The target was the ComGF family competence protein from Paenalkalicoccus suaedae, or possibly one domain of it.

Target sequence: MLFIPLTLALLSTYSKATSNQVTTHQESVLFIDQLEKEVRESDTYVLRPREIEMTKNGQRIRYQLYQSRIRRQVNQAGHEIVLQNVDSIAYSLHPKGITIFIQSGTYSASYLLLTKVYFDS

Starting minibinder sequence: DEELTAEQREMIHEIIEYINEINEVADDLDSDEAIEYWQEVQNMVLKAMEEAEGNPNAYNQLKKLLKFVEETLKELKKMKKKKKKKKKKSQ

All structures and binding outcomes here were predicted by computer, and none was measured.

## Variant 1: positions 16 and 65

The first variant put leucine in place of Ile16 in the binder's first helix and lysine in place of Leu65 in its third. The starting design could not be placed reliably on the target, so neither old residue had known contacts. Computed binding stayed about level, and the start remained the running best. The variant's placement was also uncertain, leaving it unclear whether the replacements did little or cancelled out.

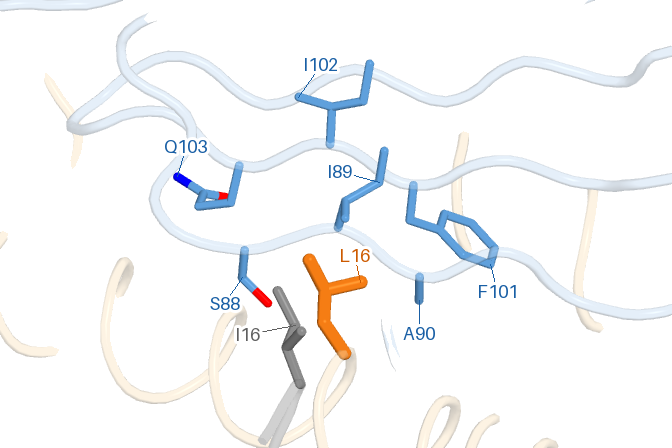
Leucine (orange) in place of binder Ile16 (gray), with target residues including Ser88, Ala90 and Phe101 in blue. These views use one predicted model apiece and draw its polar contacts as dashes; a bond that most other predictions lack is treated as absent in the text.

## Variant 2: position 61

Arginine in place of Gln61 lengthened a side chain on the binder's third helix and gave it a positive charge. The glutamine had no established partner. This variant was predicted to bind more weakly. With neither complex well defined, no contact could explain the decline.

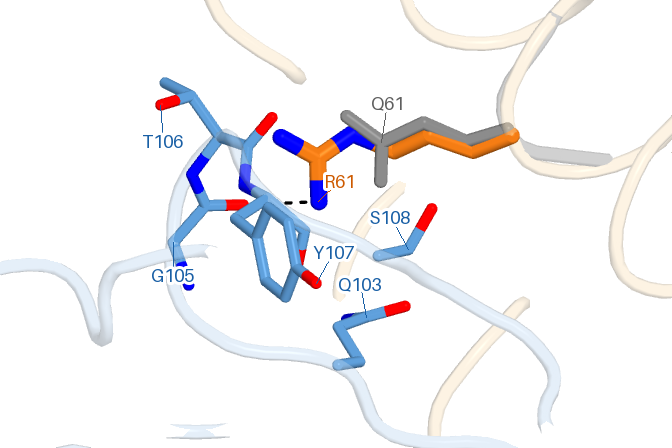
Arginine in place of binder Gln61, superposed, with target Gln103, Gly105 and Ser108.

## Variant 3: position 12

The binder's first helix received glycine in place of Ile12, whose contacts were unknown. Computed binding went down, and the position on the target stayed unresolved. Glycine removes hydrophobic surface and tends to loosen helices, either of which might have contributed.

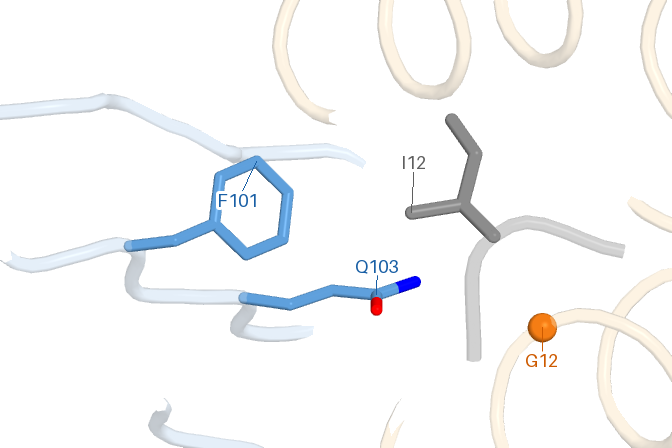
Glycine in place of binder Ile12, with target Phe101 and Gln103.

## Variant 4: positions 12 and 20

Histidine in place of Ile12 came with threonine in place of Asn20, both in the binder's first helix and both at sites without assigned contacts. The result was a poorer predicted binder, again with no dependable placement. Histidine is more polar than isoleucine, and threonine branches close to the backbone, but their effects could not be separated.

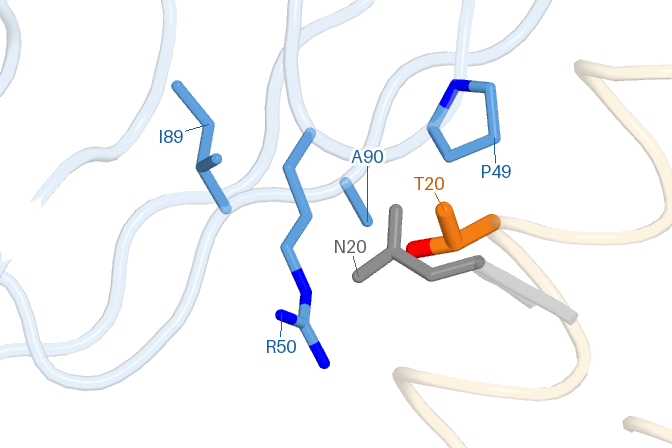
Threonine in place of binder Asn20, with target Pro49, Arg50 and Ala90.

## Variant 5: positions 3 and 20

This variant carried threonine in place of Glu3, in the binder's opening loop, and valine in place of Asn20. What the old residues touched was unknown. It was predicted to bind worse, and no trustworthy contacts emerged. Valine shares threonine's branched shape, which helices accommodate rather poorly, though the charge removed from the loop could also have mattered.

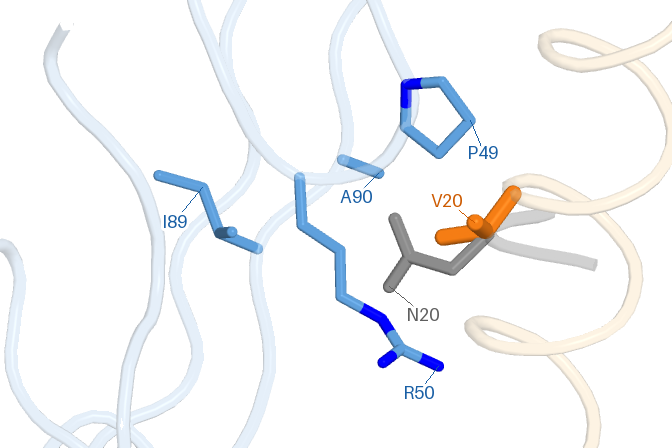
Valine in place of binder Asn20, with target Pro49, Arg50 and Ala90.

## Variant 6: position 61

Lysine in place of Gln61 brought another positive side chain to this binder site, still without a known partner. Computed binding fell, and the complex remained too uncertain to show why. In the starting design, neither arginine nor lysine alone had helped.

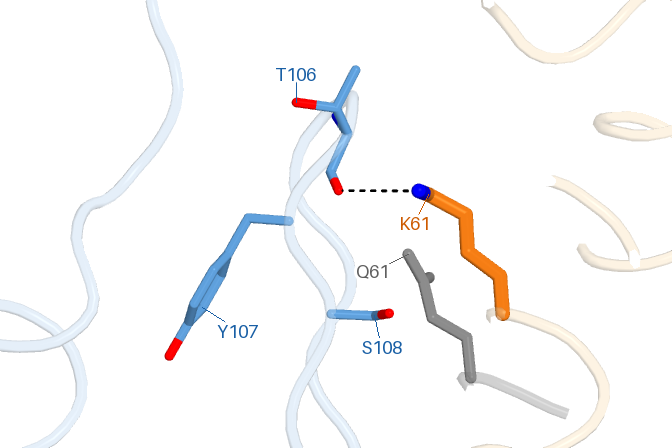
Lysine in place of binder Gln61, with target Thr106, Tyr107 and Ser108.

## Variant 7: positions 61 and 75

Arginine in place of Gln61 was paired with glutamine in place of Glu75, farther along the binder's third helix. Neither original residue had defined contacts. Predicted binding was essentially unchanged, so the start was still the running best. Since arginine alone had lowered the prediction, neutralizing position 75 may have compensated, although the unsettled complex made this a tentative inference.

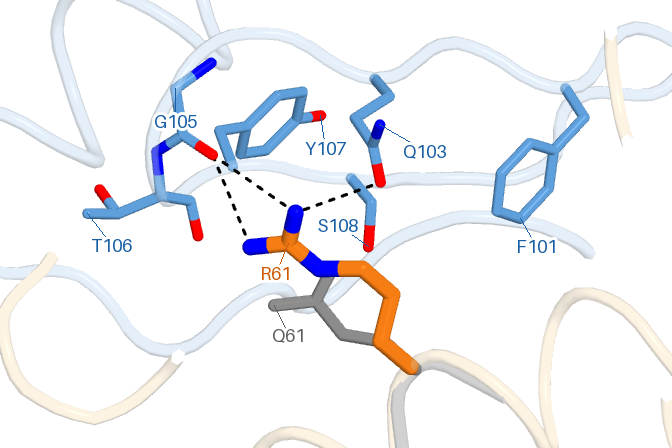
Arginine in place of binder Gln61, superposed, with target Phe101, Gln103 and Ser108.

## Variant 8: positions 3 and 65

The binder next took aspartate in place of Glu3 and isoleucine in place of Leu65, two conservative replacements at sites with no known partners. It was predicted to bind more tightly and became the running best, carrying both forward.

The binder now had a credible position, with Asp3 against target Thr106 and Ile65 against target Phe101. An aliphatic side chain suits an aromatic face, and isoleucine's shape may have fitted this one better than leucine's. Neither replacement was tried alone, however, so the gain belonged to the pair.

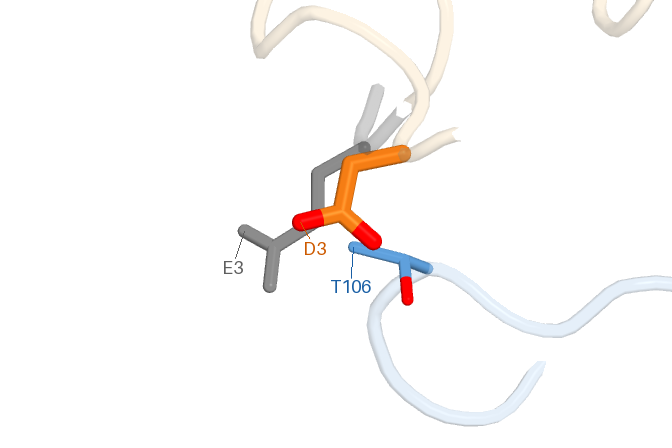
Aspartate in place of binder Glu3, with target Thr106.

## Variant 9: positions 38 and 61

Asparagine in place of Trp38, in the binder's second helix, accompanied tyrosine in place of Gln61. The tryptophan had rested against target Ser92, and the glutamine had hydrogen-bonded to target Ser108. Computed binding dropped, and the placement became unreliable again. A small amide may have failed to fill the tryptophan's space, or a rigid ring may have disrupted the glutamine's polar contact.

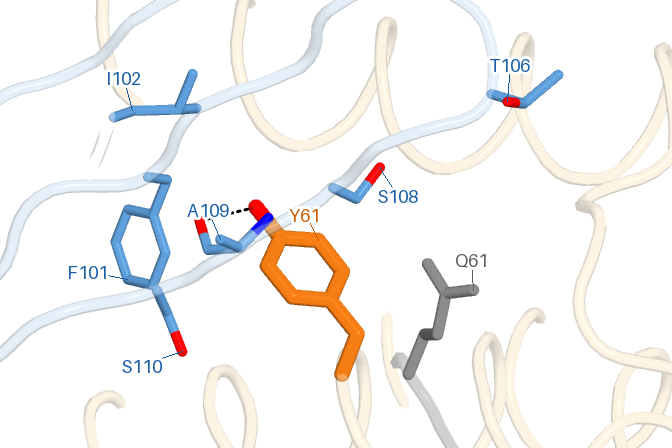
Tyrosine in place of binder Gln61, with target Phe101, Thr106 and Ser108.

## Variant 10: positions 20 and 61

Here the binder had tyrosine in place of Asn20 and serine in place of Gln61. Asn20 had lain against target Pro49, Arg50 and Ala90, hydrogen-bonding to the backbone of Arg50 and Ile89, while Gln61 had bonded to target Ser108. The variant was predicted to bind far more weakly and had no clear position. Tyrosine was plausibly too large for a site so near the target backbone, and serine may have been too short to reach Ser108.

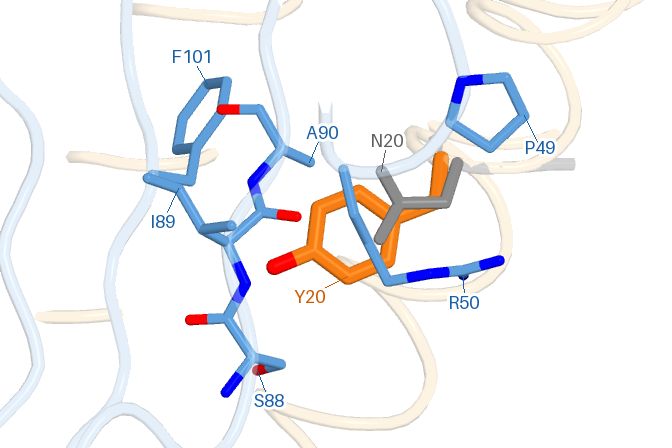
Tyrosine in place of binder Asn20, superposed, with target Pro49, Arg50 and Ile89.

## Variant 11: positions 16 and 71

Phenylalanine in place of Ile16 was combined with aspartate in place of Glu71, in the binder's third helix. Ile16 had covered target Ser88, Ile89, Ala90, Phe101 and Gln103, whereas Glu71 had only grazed target His94. This made a poorer predicted binder whose contacts could not be trusted. Either the added ring or the shortened acid, which favors helices less than glutamate does, could have been responsible.

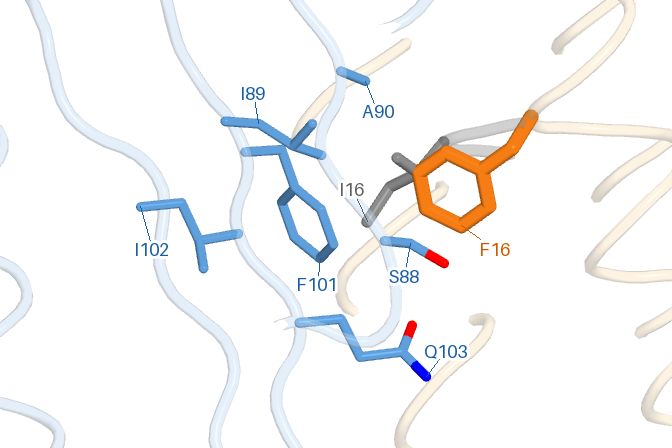
Phenylalanine in place of binder Ile16, with target Ser88, Ala90 and Phe101.

## Variant 12: position 75

Asparagine in place of Glu75 shortened and neutralized a binder side chain that had touched target Pro95. Computed binding went up, and the replacement joined the running best.

Asn75 met both His94 and Pro95 of the target, and the binder settled somewhat differently. Its Gln61 gained contact with target Thr106 and a hydrogen bond to the Gly105 backbone, and its Phe68 reached target Ala90. Binder Asp3 and Ile16 left target Thr106 and Ile89, respectively, and the backbone of binder Arg9 lost a hydrogen bond to target Gln103. A neutral amide is easier to shield from water than a carboxylate and may have suited the His94–Pro95 loop better, in keeping with the hint from variant 7.

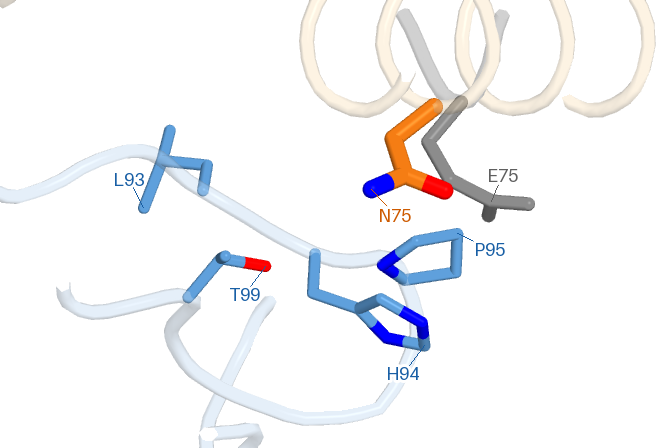
Asparagine in place of binder Glu75, superposed, with target His94 and Pro95.

## Variant 13: position 61

Arginine in place of Gln61 was now applied to the updated binder. The glutamine had touched target Thr106 and hydrogen-bonded to Ser108 and to the backbone of Gly105 and Thr106. The variant was predicted to bind better and took over as the running best.

Of those interactions, Arg61 kept only the bond to Gly105, while binder Asn23 came against target Tyr91. These contacts did not readily explain the gain. The same replacement had lowered computed binding in the starting design, so its value apparently depended on the rest of the binder.

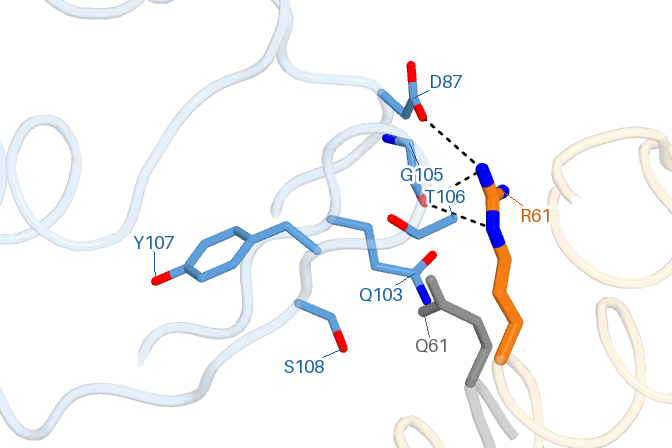
Arginine in place of binder Gln61, with target Asp87, Gln103 and Gly105.

## Variant 14: positions 12 and 72

The next binder held threonine in place of Ile12 and, in its third helix, methionine in place of Thr72. Ile12 had just brushed target Gln103, and Thr72 had sat against target Ser92 and hydrogen-bonded to it. Computed binding went down sharply, and the complex lost definition. Methionine has no hydroxyl to keep that bond and may have crowded the serine. Ile12 might also have supported the binder's own fold, since every variant that replaced it fared worse in the predictions.

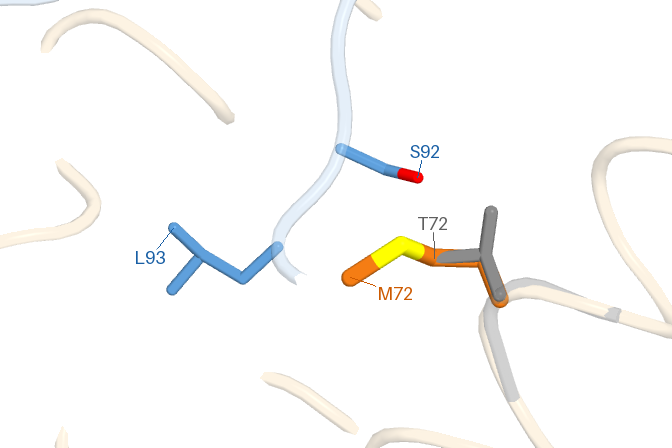
Methionine in place of binder Thr72, superposed, with target Ser92 and Leu93.

## Variant 15: positions 38 and 82

Methionine in place of Trp38 came with valine in place of Lys82, late in the binder's third helix. Trp38 had adjoined target Ser92, while Lys82 had no consistent partner. The variant was a much poorer predicted binder and could not be placed with confidence. Flexible methionine may have been an inadequate substitute for a broad, rigid ring, though valine could also have weakened its helix.

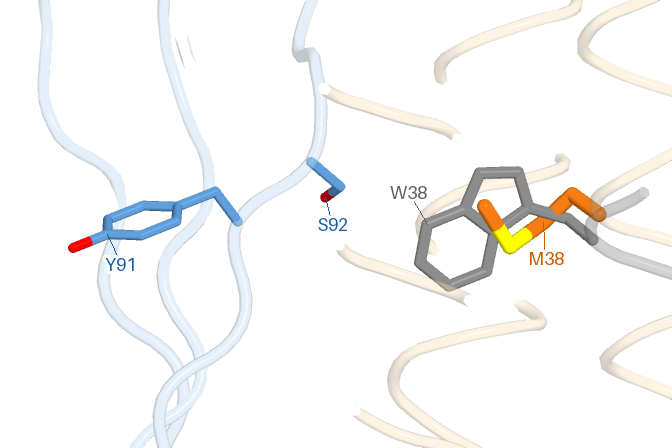
Methionine in place of binder Trp38, with target Tyr91 and Ser92.

## Variant 16: positions 38 and 79

The binder was given leucine in place of Trp38 and leucine in place of Met79. Trp38 had contacted target Ser92, and Met79, on the third helix, had nestled against target Leu93 and Pro95. This variant was predicted to bind far worse, with no reliable contacts. Branched leucine may have fitted the loop less well than methionine. Every variant lacking Trp38 had also declined, suggesting that its bulk mattered, although it was never replaced alone.

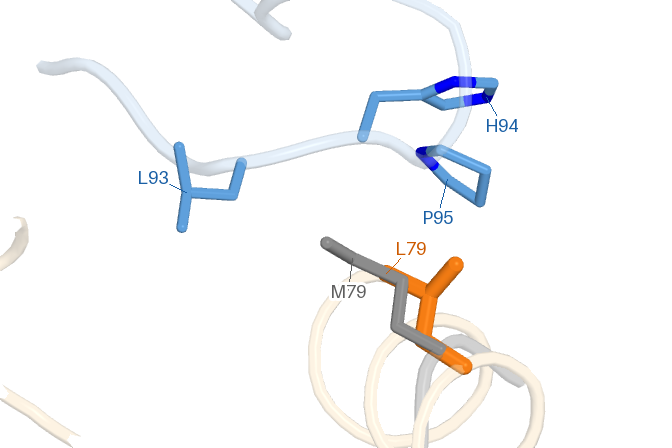
Leucine in place of binder Met79, superposed, with target Leu93, His94 and Pro95.

## Variant 17: position 16

Phenylalanine in place of Ile16 was tried by itself, at a binder site that now touched target Ser88 and Phe101. Computed binding rose, making this the running best.

Phe16 kept those contacts and extended to target Ala90. Binder Arg61 came against target Gly105 and binder Lys64 against target Phe101 and Ser108, while binder Asn23 left target Tyr91. The ring probably covered more of the surface over the small serine and alanine, beside the target's own aromatic ring. The decline in variant 11 may therefore have come from Asp71, or from the different residues then at positions 61 and 75.

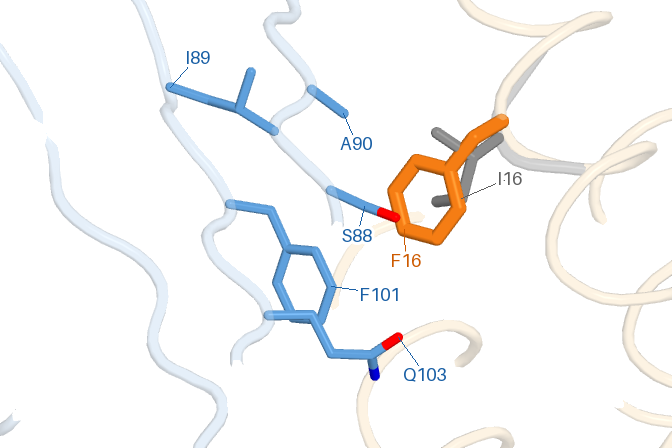
Phenylalanine in place of binder Ile16, with target Ser88, Ala90 and Phe101.

## Variant 18: positions 17 and 20

Aspartate in place of Glu17 and glycine in place of Asn20 both altered the binder's first helix. Glu17 had formed a salt bridge with target Arg50, and Asn20 had touched target Pro49 and Arg50 and hydrogen-bonded to the Arg50 backbone. The variant was predicted to bind more tightly, and both replacements were kept.

Asp17 preserved the salt bridge, while Gly20 made only glancing contact with target Arg48 and Pro49. Binder Asn23 reached target Leu47, and binder Arg61 gained a salt bridge with target Asp87 and a hydrogen bond from its own backbone to target Gln103. Less bulk may have let the helix sit closer, consistent with the declines of variants carrying threonine, valine or tyrosine at position 20. Neither replacement was isolated, however.

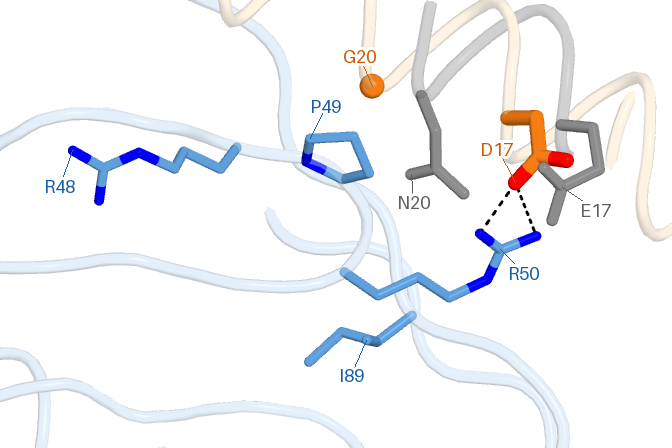
Glycine in place of binder Asn20 and aspartate in place of Glu17, with target Arg48, Pro49 and Arg50.

## The best design and the target's preferences

Variant 18 was the best design overall, a far better predicted binder than the start, with a confidently modelled interface. It carried forward Asp3, Phe16, Asp17, Gly20, Arg61, Ile65 and Asn75.

Final sequence: DEDLTAEQREMIHEIFDYIGEINEVADDLDSDEAIEYWQEVQNMVLKAMEEAEGNPNAYNRLKKILKFVEETLKNLKKMKKKKKKKKKKSQ

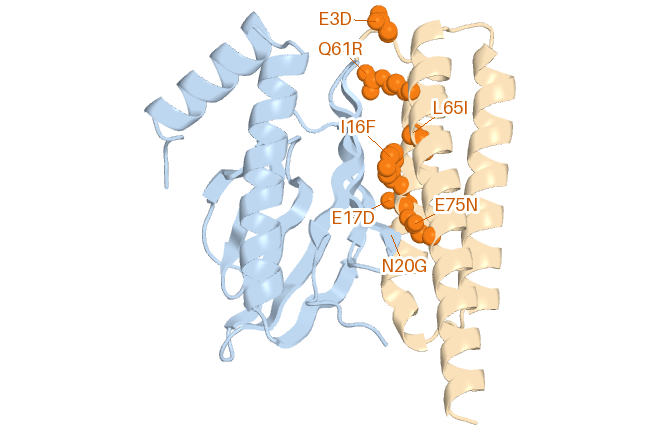
The whole final complex, with the target pale blue, the binder pale orange and side chains differing from the start as orange spheres.

The predictions favored hydrophobic cover for the target strands around Ala90 and Phe101, supplied by binder Phe16, Ile19, Ile65 and Phe68. Opposite target Ser92, they favored keeping the binder's large Trp38 and small, hydrogen-bonding Thr72. The target's His94–Pro95 loop was best met by a neutral amide at binder position 75, with flexible Met79 alongside.

Complementary charges flanked this center: an acid at binder position 17 faced target Arg50, and arginine at position 61 faced target Asp87, though that arginine helped only after other replacements were in place. Beside target Pro49, the best design left binder position 20 without a side chain.

The predictions argued against bulky or branched residues at binder position 20, smaller residues at 38, and giving up Ile12, Thr72 or Met79. Most of those warnings came from paired replacements, so they were less certain than the preferences for Asn75, Arg61 and Phe16, each of which raised computed binding as a single replacement in the running best.